# Side-chain changes in a minibinder against a DNA repair methyltransferase

The binder covers a surface of helices and loops on methylated-DNA--[protein]-cysteine S-methyltransferase from Pseudomonadota. Alanines, leucines and isoleucines make much of this patch nonpolar, with charged side chains alongside them.

Target sequence: MTNAYSAVMTAPFGVLGLVVRGEALAGVDFLPAATPLVPARDALTREAVRQLGAYFENPRFAFDVPLLIAGTEFQKRVWALMCAIPVGAAKSYGEAARDLKSAARAVGGACGANPLAIVIPCHRIVAARGLGGFMGRTVDDTLKIKRWLLQHEGYPGVN

The 72-residue minibinder meets it with its second and third helices and a loop.

Starting sequence: MDELLEERIKQVKEKIEKRRKAGKRSDELYDFFVEFLNELKKKYEESGELGDKEALERFISFLELMFDNENQ

This is the structural model for those sequences.
């Protein structure tokens, strides 16, 4: 048994679960396509749904909902670095590791621990050859989502 | 560098210093935020490229949104 999501919404590639805690967005998760939808029931959750919808219409949409980010200090450095990667660009795990004076494996671990998919753009961290993993996995469904997001953003390294 | 962007940078740095003095988090995290912010600012100042401006602006926005939720 897991806690209920504040909302479960459609996305072009499947289904997203949103977690709102207090006055902040605390989670965005990719969910199995068969997951039942759950309508937003409060103003902040409705606004987060609206903003994710706006991003799906325009990849340059700038999120402006308050964020509650839980994680280690290293994870927060990695996630902050991701937020500086422009739409349509990507950084390799190695490049990110050099920027953080760390190792590619450690960066990959932090990518997999990302609590706020899309809003913290871990999809913009890629392998030197190919997309690498996504959300701590290399399965086809997960990589299909990563590919969709990068293609939506106009990153030329897709395909 | 436009005046609005400079003011946003100034206010974010002030929020970092306030949190550092309150002792809530490691100095290493705040050092990284200030150093990376300065690096992004310098990169944009040297290049003038819109992509570098966007990188700076998105990093500032992330910090602003994170710090707006500081009183939990």
């Amino acid at each position: 048994m897991t806690n209920a999501y504040s909302a479960v919404m459609t996305a072009p590639f499947g289904v997203l679960g949103l977690v709102v805690r207090g006055e902040a967005l605390a989670g965005v998760d990719f969910l199995p396509a068969a997951t039942p939808l759950v309508p937003a029931r409060d103003a902040l959750t409705r606004e987060a749904v609206r903003q994710l919808g706006a991003y799906f219409e325009n990849p340059r949409f700038a999120f402006d909902v308050p964020l509650l980010i839980a994680g280690t200090e290293f994870q927060k450095r990695v996630w902050a670095l991701m937020c500086a990667i422009p739409v349509g660009a990507a950084k390799s795990y190695g490049e990110a590791a050099r920027d953080l004076k760390s190792a590619a494996r450690a960066v990959g671990g932090a990518c997999g621990a990302n609590p706020l998919a899309i809003v913290i753009p871990c999809h913009r961290i890629v392998a030197a050859r190919g997309l690498g993993g996504f959300m701590g996995r290399t399965v086809d469904d997960t990589l299909k989502i990563k590919r969709w997001l990068l293609q939506h953003e106009g990153y030329p390294g897709v395909n | 560098m436009d005046e609005l962007l400079e003011e946003r940078i100034k206010q974010v740095k002030e929020k970092i210093e306030k949190r550092r003095k309150a002792g809530k988090r490691s100095d290493e995290l705040y050092d990284f935020f200030v150093e990376f912010l300065n690096e992004l600012k310098k990169k944009y100042e040297e290049s003038g490229e819109l992509g570098d401006k966007e990188a700076l602006e998105r990093f500032i926005s992330f910090l602003e949104l994170m710090f707006d939720n500081e009183n939990q």

All structures here are computed, so every effect on binding is a prediction rather than a measurement. Each mutant makes one change to the parent sequence, meaning the best binder so far, and is compared with it.

Mutant 1. Ala55Thr enlarges a residue in binder helix 3 that grazes target Ala84 and Pro86. The change is expected to reduce affinity. No reliable binding arrangement emerges, but branched threonine may need more room than is available.

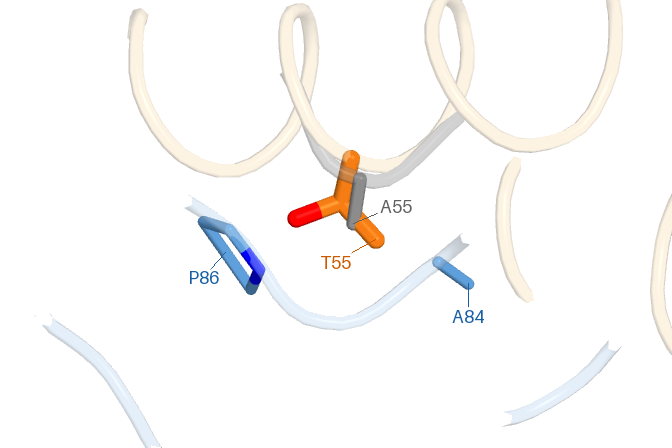
Ala55Thr beside target Ala84 and Pro86, with the old side chain gray, the new one orange and target residues blue. Only one of the repeated predictions is pictured each time, with dashes for its possible hydrogen bonds; the description keeps to bonds found in a majority of the models.

Mutant 2. Arg58Glu reverses a helix 3 charge that lies near the similarly positive target Arg124. This is expected to reduce affinity sharply, and the binder's placement becomes uncertain. The contacts do not explain it, since simple charge pairing would favor glutamate.

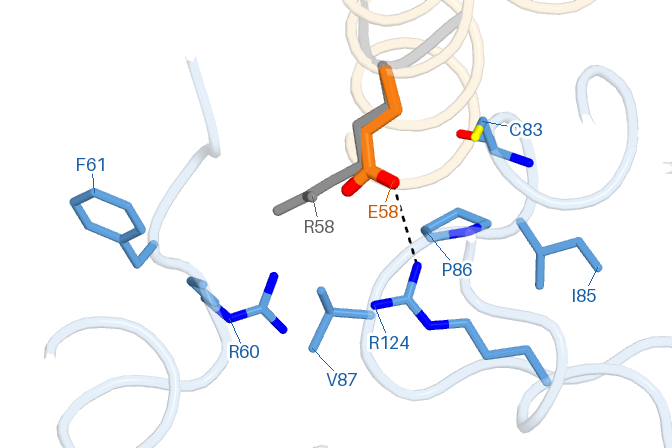
Arg58Glu among target residues including Arg60, Phe61 and Arg124.

Mutant 3. Phe32Tyr adds a hydroxyl to a helix 2 ring resting against target Arg77 and Leu100. A large reduction in affinity is expected. The model settles on no dependable complex, perhaps because the hydroxyl is costly to bury.

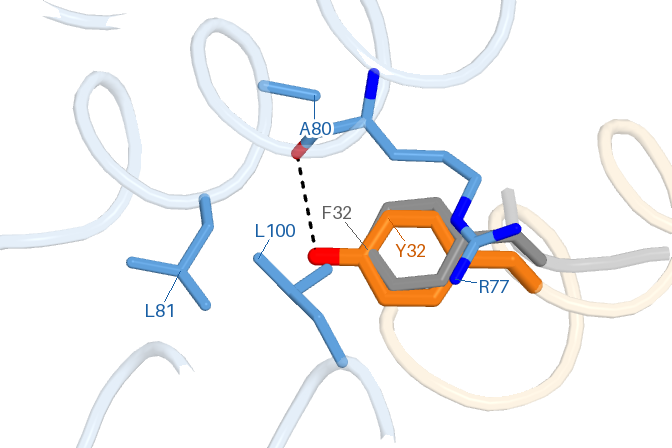
Phe32Tyr with target Arg77, Ala80, Leu81 and Leu100.

Mutant 4. Glu54Asn replaces a helix 3 glutamate that forms a salt bridge with target Arg60, touches Pro86 and hydrogen-bonds to the Val87 backbone. It is expected to reduce affinity. The new contacts are uncertain, but neutral asparagine cannot keep the salt bridge, a likely cost.

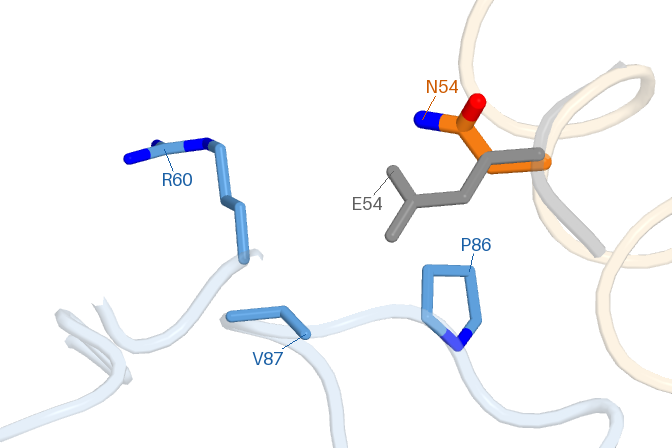
Glu54Asn with target Arg60, Pro86 and Val87.

Mutant 5. Phe33Leu removes a helix 2 ring that only brushes target Ala80. Affinity is expected to fall, and the binder has no clear placement. So light a contact explains little, though the ring might support the binder's own fold.

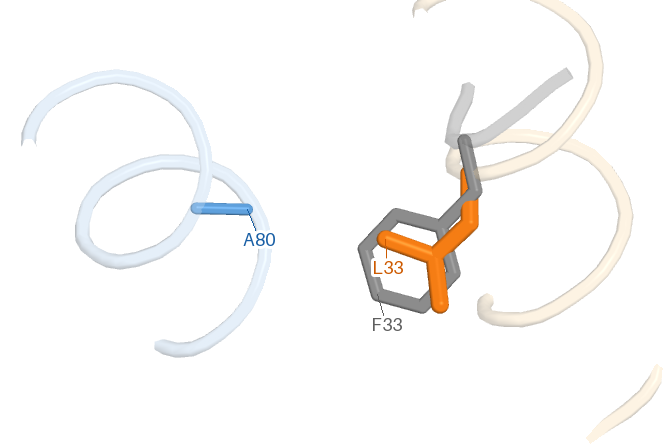
Phe33Leu beside target Ala80.

Mutant 6. Glu54Phe puts a ring in place of the glutamate that meets target Arg60, Pro86 and Val87. This is expected to reduce affinity greatly, leaving the complex poorly defined. Phenylalanine loses the charge, as asparagine does, and its nonpolar bulk probably adds to the penalty.

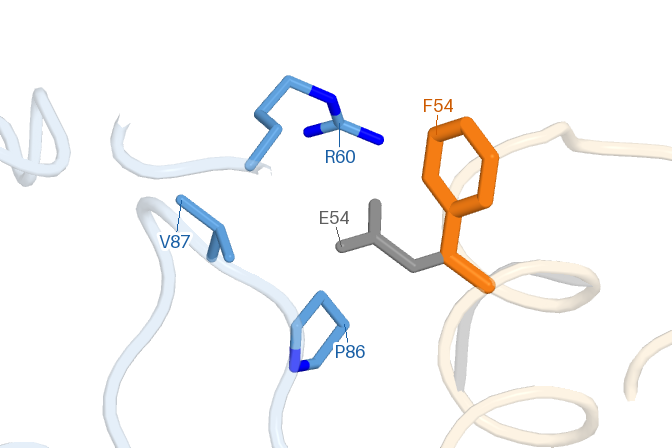
Glu54Phe overlaid on the parent complex, with target Arg60, Pro86 and Val87.

Mutant 7. Leu65Lys introduces a charge where helix 3 lies against target Asp64 and Leu67. Affinity is expected to stay about the same, so the parent sequence stands. Lysine keeps both contacts and forms a salt bridge with Asp64, while binder Leu29 gains target Arg77 and binder Phe62 loses target Leu67. These shifts may cancel out.

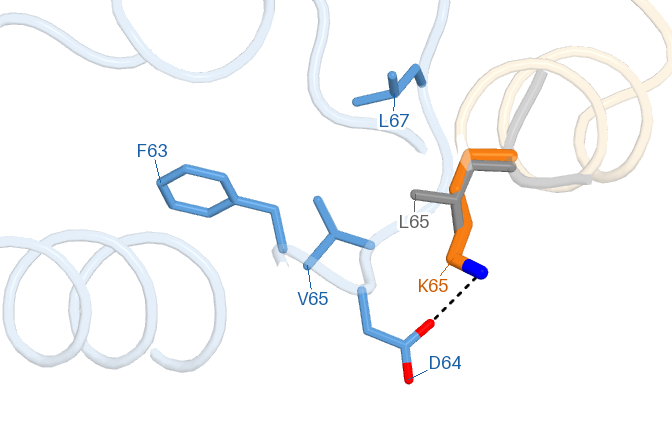
Leu65Lys with target Phe63, Asp64, Val65 and Leu67.

Mutant 8. Phe36His alters a helix 2 ring that covers target Leu81 and Ala84. The change is expected to reduce affinity substantially. No trustworthy arrangement results, and the smaller, more polar ring is presumably a poor partner for these hydrocarbon side chains.

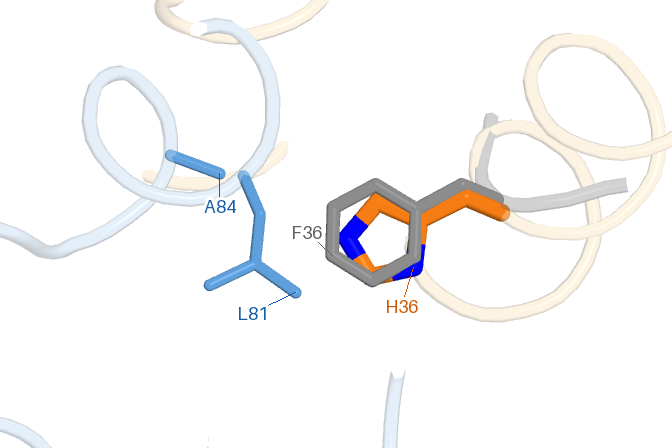
Phe36His with target Leu81 and Ala84.

Mutant 9. Phe59Trp enlarges the helix 3 ring lying over target Ala80 and Ala84. Expected affinity drops steeply, and the binding geometry is unresolved. Alanines let a neighboring helix approach closely, so tryptophan may wedge the surfaces apart.

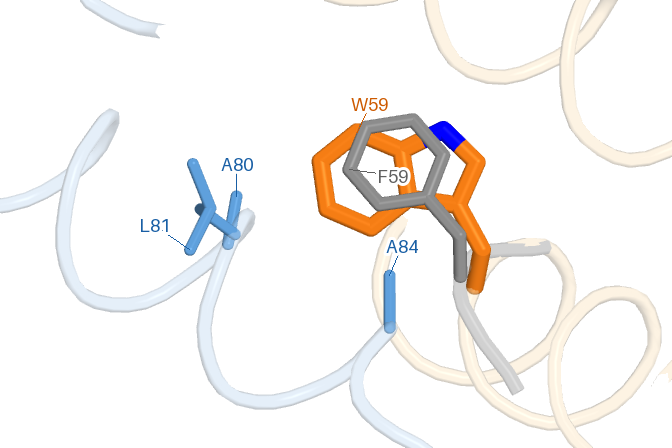
Phe59Trp with target Ala80, Leu81 and Ala84.

Mutant 10. Phe36Glu substitutes an acid for the ring on target Leu81 and Ala84. It is expected to reduce affinity severely, with no convincing complex. Together with histidine, it suggests that this spot needs a nonpolar partner.

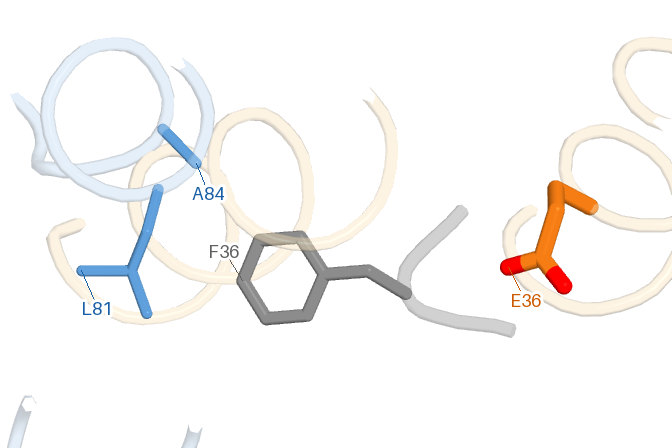
Phe36Glu overlaid on the parent complex, with target Leu81 and Ala84.

Mutant 11. Arg25Met neutralizes a binder loop residue close to the positive target Lys76. This is expected to enhance affinity, and the mutant becomes the parent sequence. Methionine only skims target Glu73, so relief of charge repulsion is the likely benefit. Binder Leu29 also trades target Lys76 for Arg77, and binder Phe62 gains target Trp79.

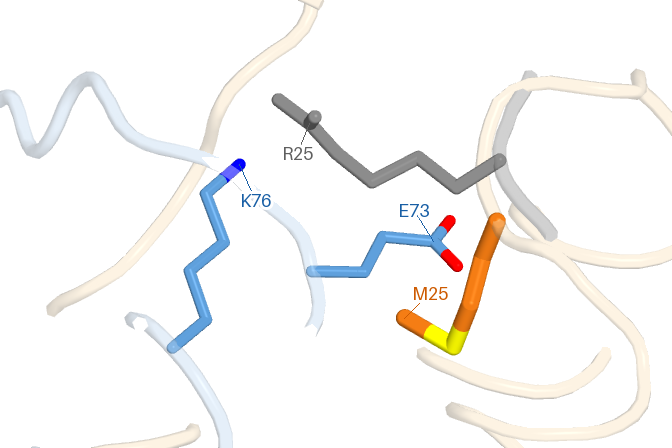
Arg25Met with target Glu73 and Lys76.

Mutant 12. Phe62Glu replaces a helix 3 ring nestled among target Leu67, Ile69, Trp79, Ala80, Cys83 and Ile120. A major loss of affinity is expected. The binder cannot be placed reliably, plausibly because a carboxylate would have to shed its water to enter this oily pocket.

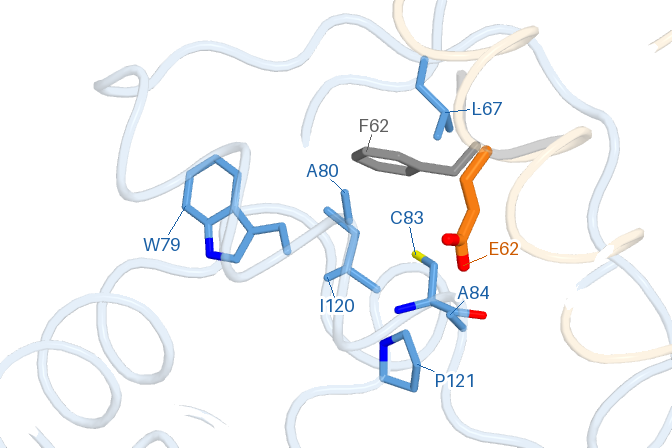
Phe62Glu overlaid on the parent complex, with target residues including Leu67, Trp79 and Ile120.

Mutant 13. Phe62Tyr keeps the ring that occupies that pocket and adds a hydroxyl. This is expected to reduce affinity strongly. Its contacts are unresolved, but the pocket apparently accommodates polar groups poorly, even on an aromatic ring.

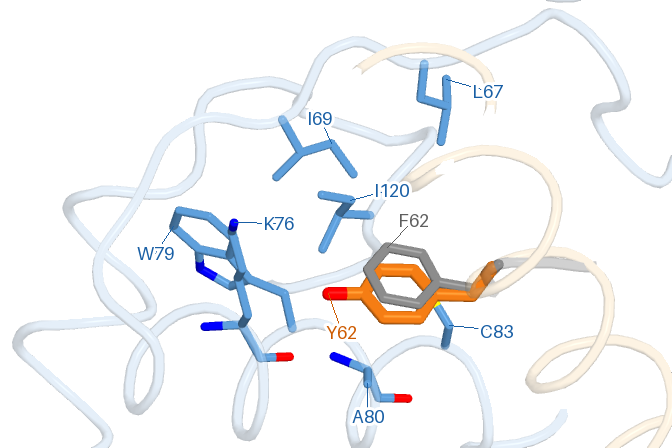
Phe62Tyr overlaid on the parent complex, with target residues including Ile69, Trp79 and Ile120.

Mutant 14. Phe32Glu places a negative charge where the ring meets target Arg77 and Leu100. Affinity is expected to fall sharply, and no clear binding mode appears. Any attraction to Arg77 seems unable to replace the ring's packing.

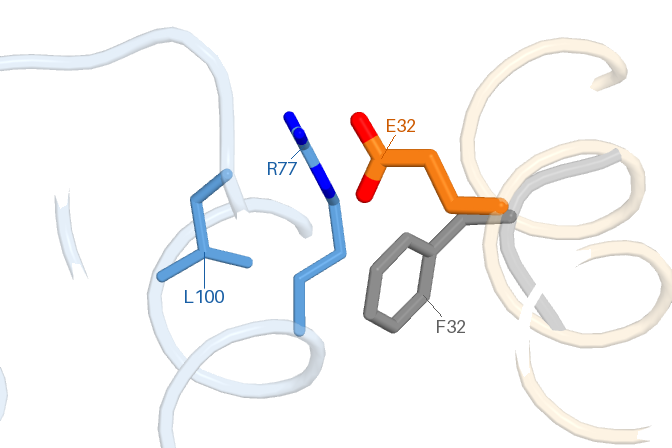
Phe32Glu overlaid on the parent complex, with target Arg77 and Leu100.

Mutant 15. Phe32Gln exchanges the same ring on target Arg77 and Leu100 for a neutral amide. It is expected to reduce affinity. The binder docks differently, with glutamine touching target Pro32 and hydrogen-bonding to the backbone of target Ala33 and Ala34. All three replacements suggest that the original arrangement depends on a wholly nonpolar side chain here.

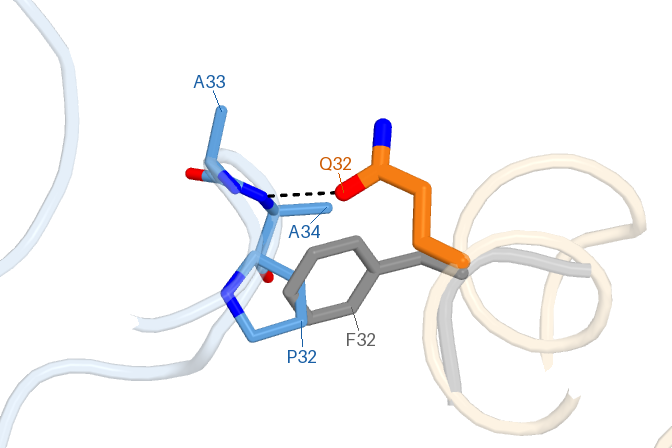
Phe32Gln with target Pro32, Ala33 and Ala34, the parent binder overlaid on the mutant's position.

Mutant 16. Leu29Gly removes a helix 2 side chain pressed against target Glu73 and Arg77. The change is expected to enhance affinity greatly and joins the parent sequence. Glycine hardly reaches either residue, but binder Phe32 gains target Leu81 and Asp99, and binder Phe33 gains target Arg77. Meanwhile, binder Phe36 loses target Ala84, and binder Glu54 loses target Pro86 and Val87. Glycine usually destabilizes helices, so the benefit probably comes from clearing bulk and letting nearby rings settle closer.

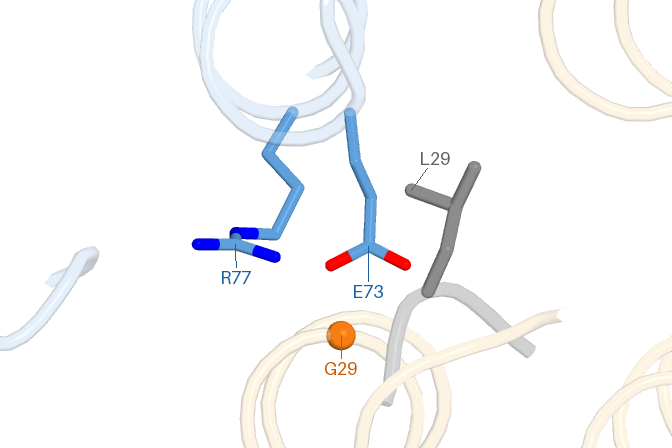
Leu29Gly with target Glu73 and Arg77.

Mutant 17. Gly29Thr adds a small polar side chain where glycine lightly touches target Glu73 and Arg77. Expected affinity is essentially unchanged, and glycine stays. Threonine hydrogen-bonds to both residues and leans on Arg77, while contacts elsewhere are both gained and lost. Being smaller than leucine may matter more than making these bonds.

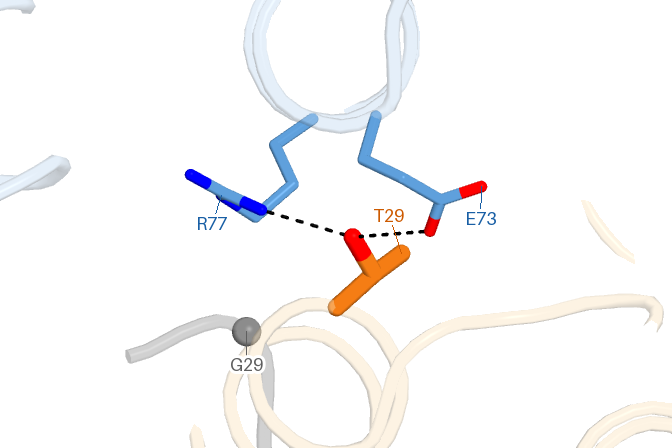
Gly29Thr with target Glu73 and Arg77.

Mutant 18. Leu65Thr shortens a helix 3 residue that now rests on target Leu67. It is expected to enhance affinity and is carried into the parent sequence. Threonine contacts both target Leu67 and Ile69, although binder Phe62 loses target Cys83 and Ile120. Its compact, branched shape may fit this target loop better than the longer leucine or lysine.

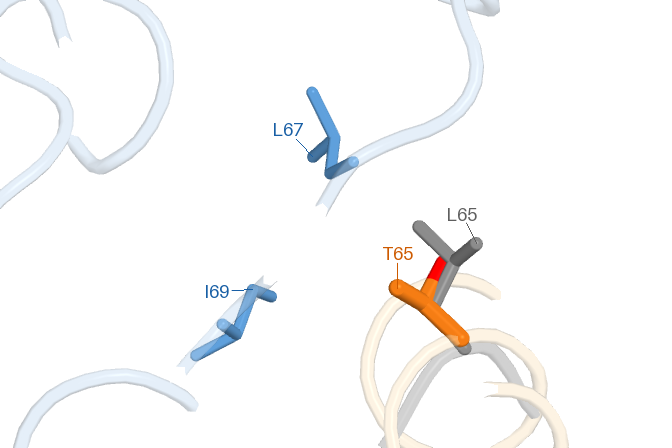
Leu65Thr with target Leu67 and Ile69.

Mutant 19. Glu35Tyr replaces a helix 2 glutamate that forms a salt bridge with target Lys101. This is expected to reduce affinity markedly, and the modeled complex becomes unreliable. Losing the charge pair is a plausible cause, perhaps compounded by tyrosine's bulk.

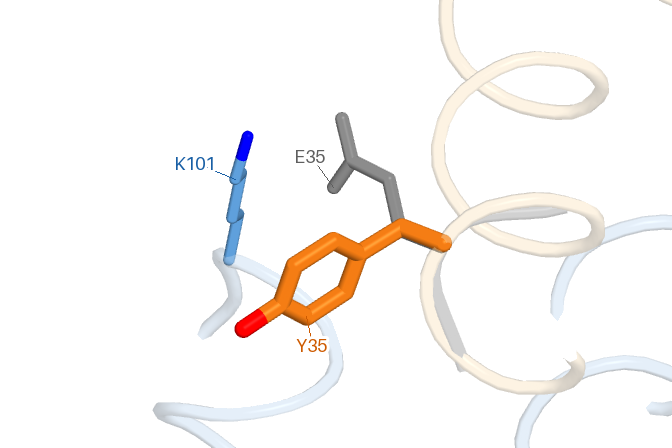
Glu35Tyr overlaid on the parent complex, with target Lys101.

The best design overall is Arg25Met/Leu29Gly/Leu65Thr. Its interface is modeled with confidence, and the three changes together are expected to enhance affinity greatly over the start.

Final sequence: MDELLEERIKQVKEKIEKRRKAGKMSDEGYDFFVEFLNELKKKYEESGELGDKEALERFISFLETMFDNENQ

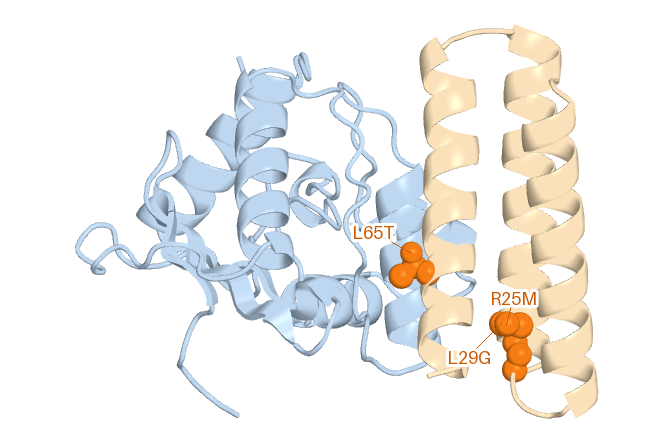
The final complex, with the target pale blue, the binder pale orange and the changes Arg25Met/Leu29Gly/Leu65Thr as orange spheres.

For this target, the predictions favor a core of binder phenylalanines. Phe32 and Phe36 cover the area around target Leu81, Phe33 meets target Arg77, Phe59 lies over target Ala80 and Ala84, and Phe62 sits by target Ile69 and Trp79. Around them, they favor glutamates at binder positions 35 and 54, paired with target Lys101 and Arg60 respectively. Binder Arg58, which hydrogen-bonds to the target Arg60 backbone in the final model, is preferred to glutamate despite the positive charge nearby.

Elsewhere on the binder, the predictions favor neutral methionine over arginine at 25, small glycine or threonine at 29, alanine at 55 and compact threonine at 65. They argue against polar groups at 32, 36 or 62, against extra bulk at 29, 55 or 59, and against giving up either glutamate's salt bridge.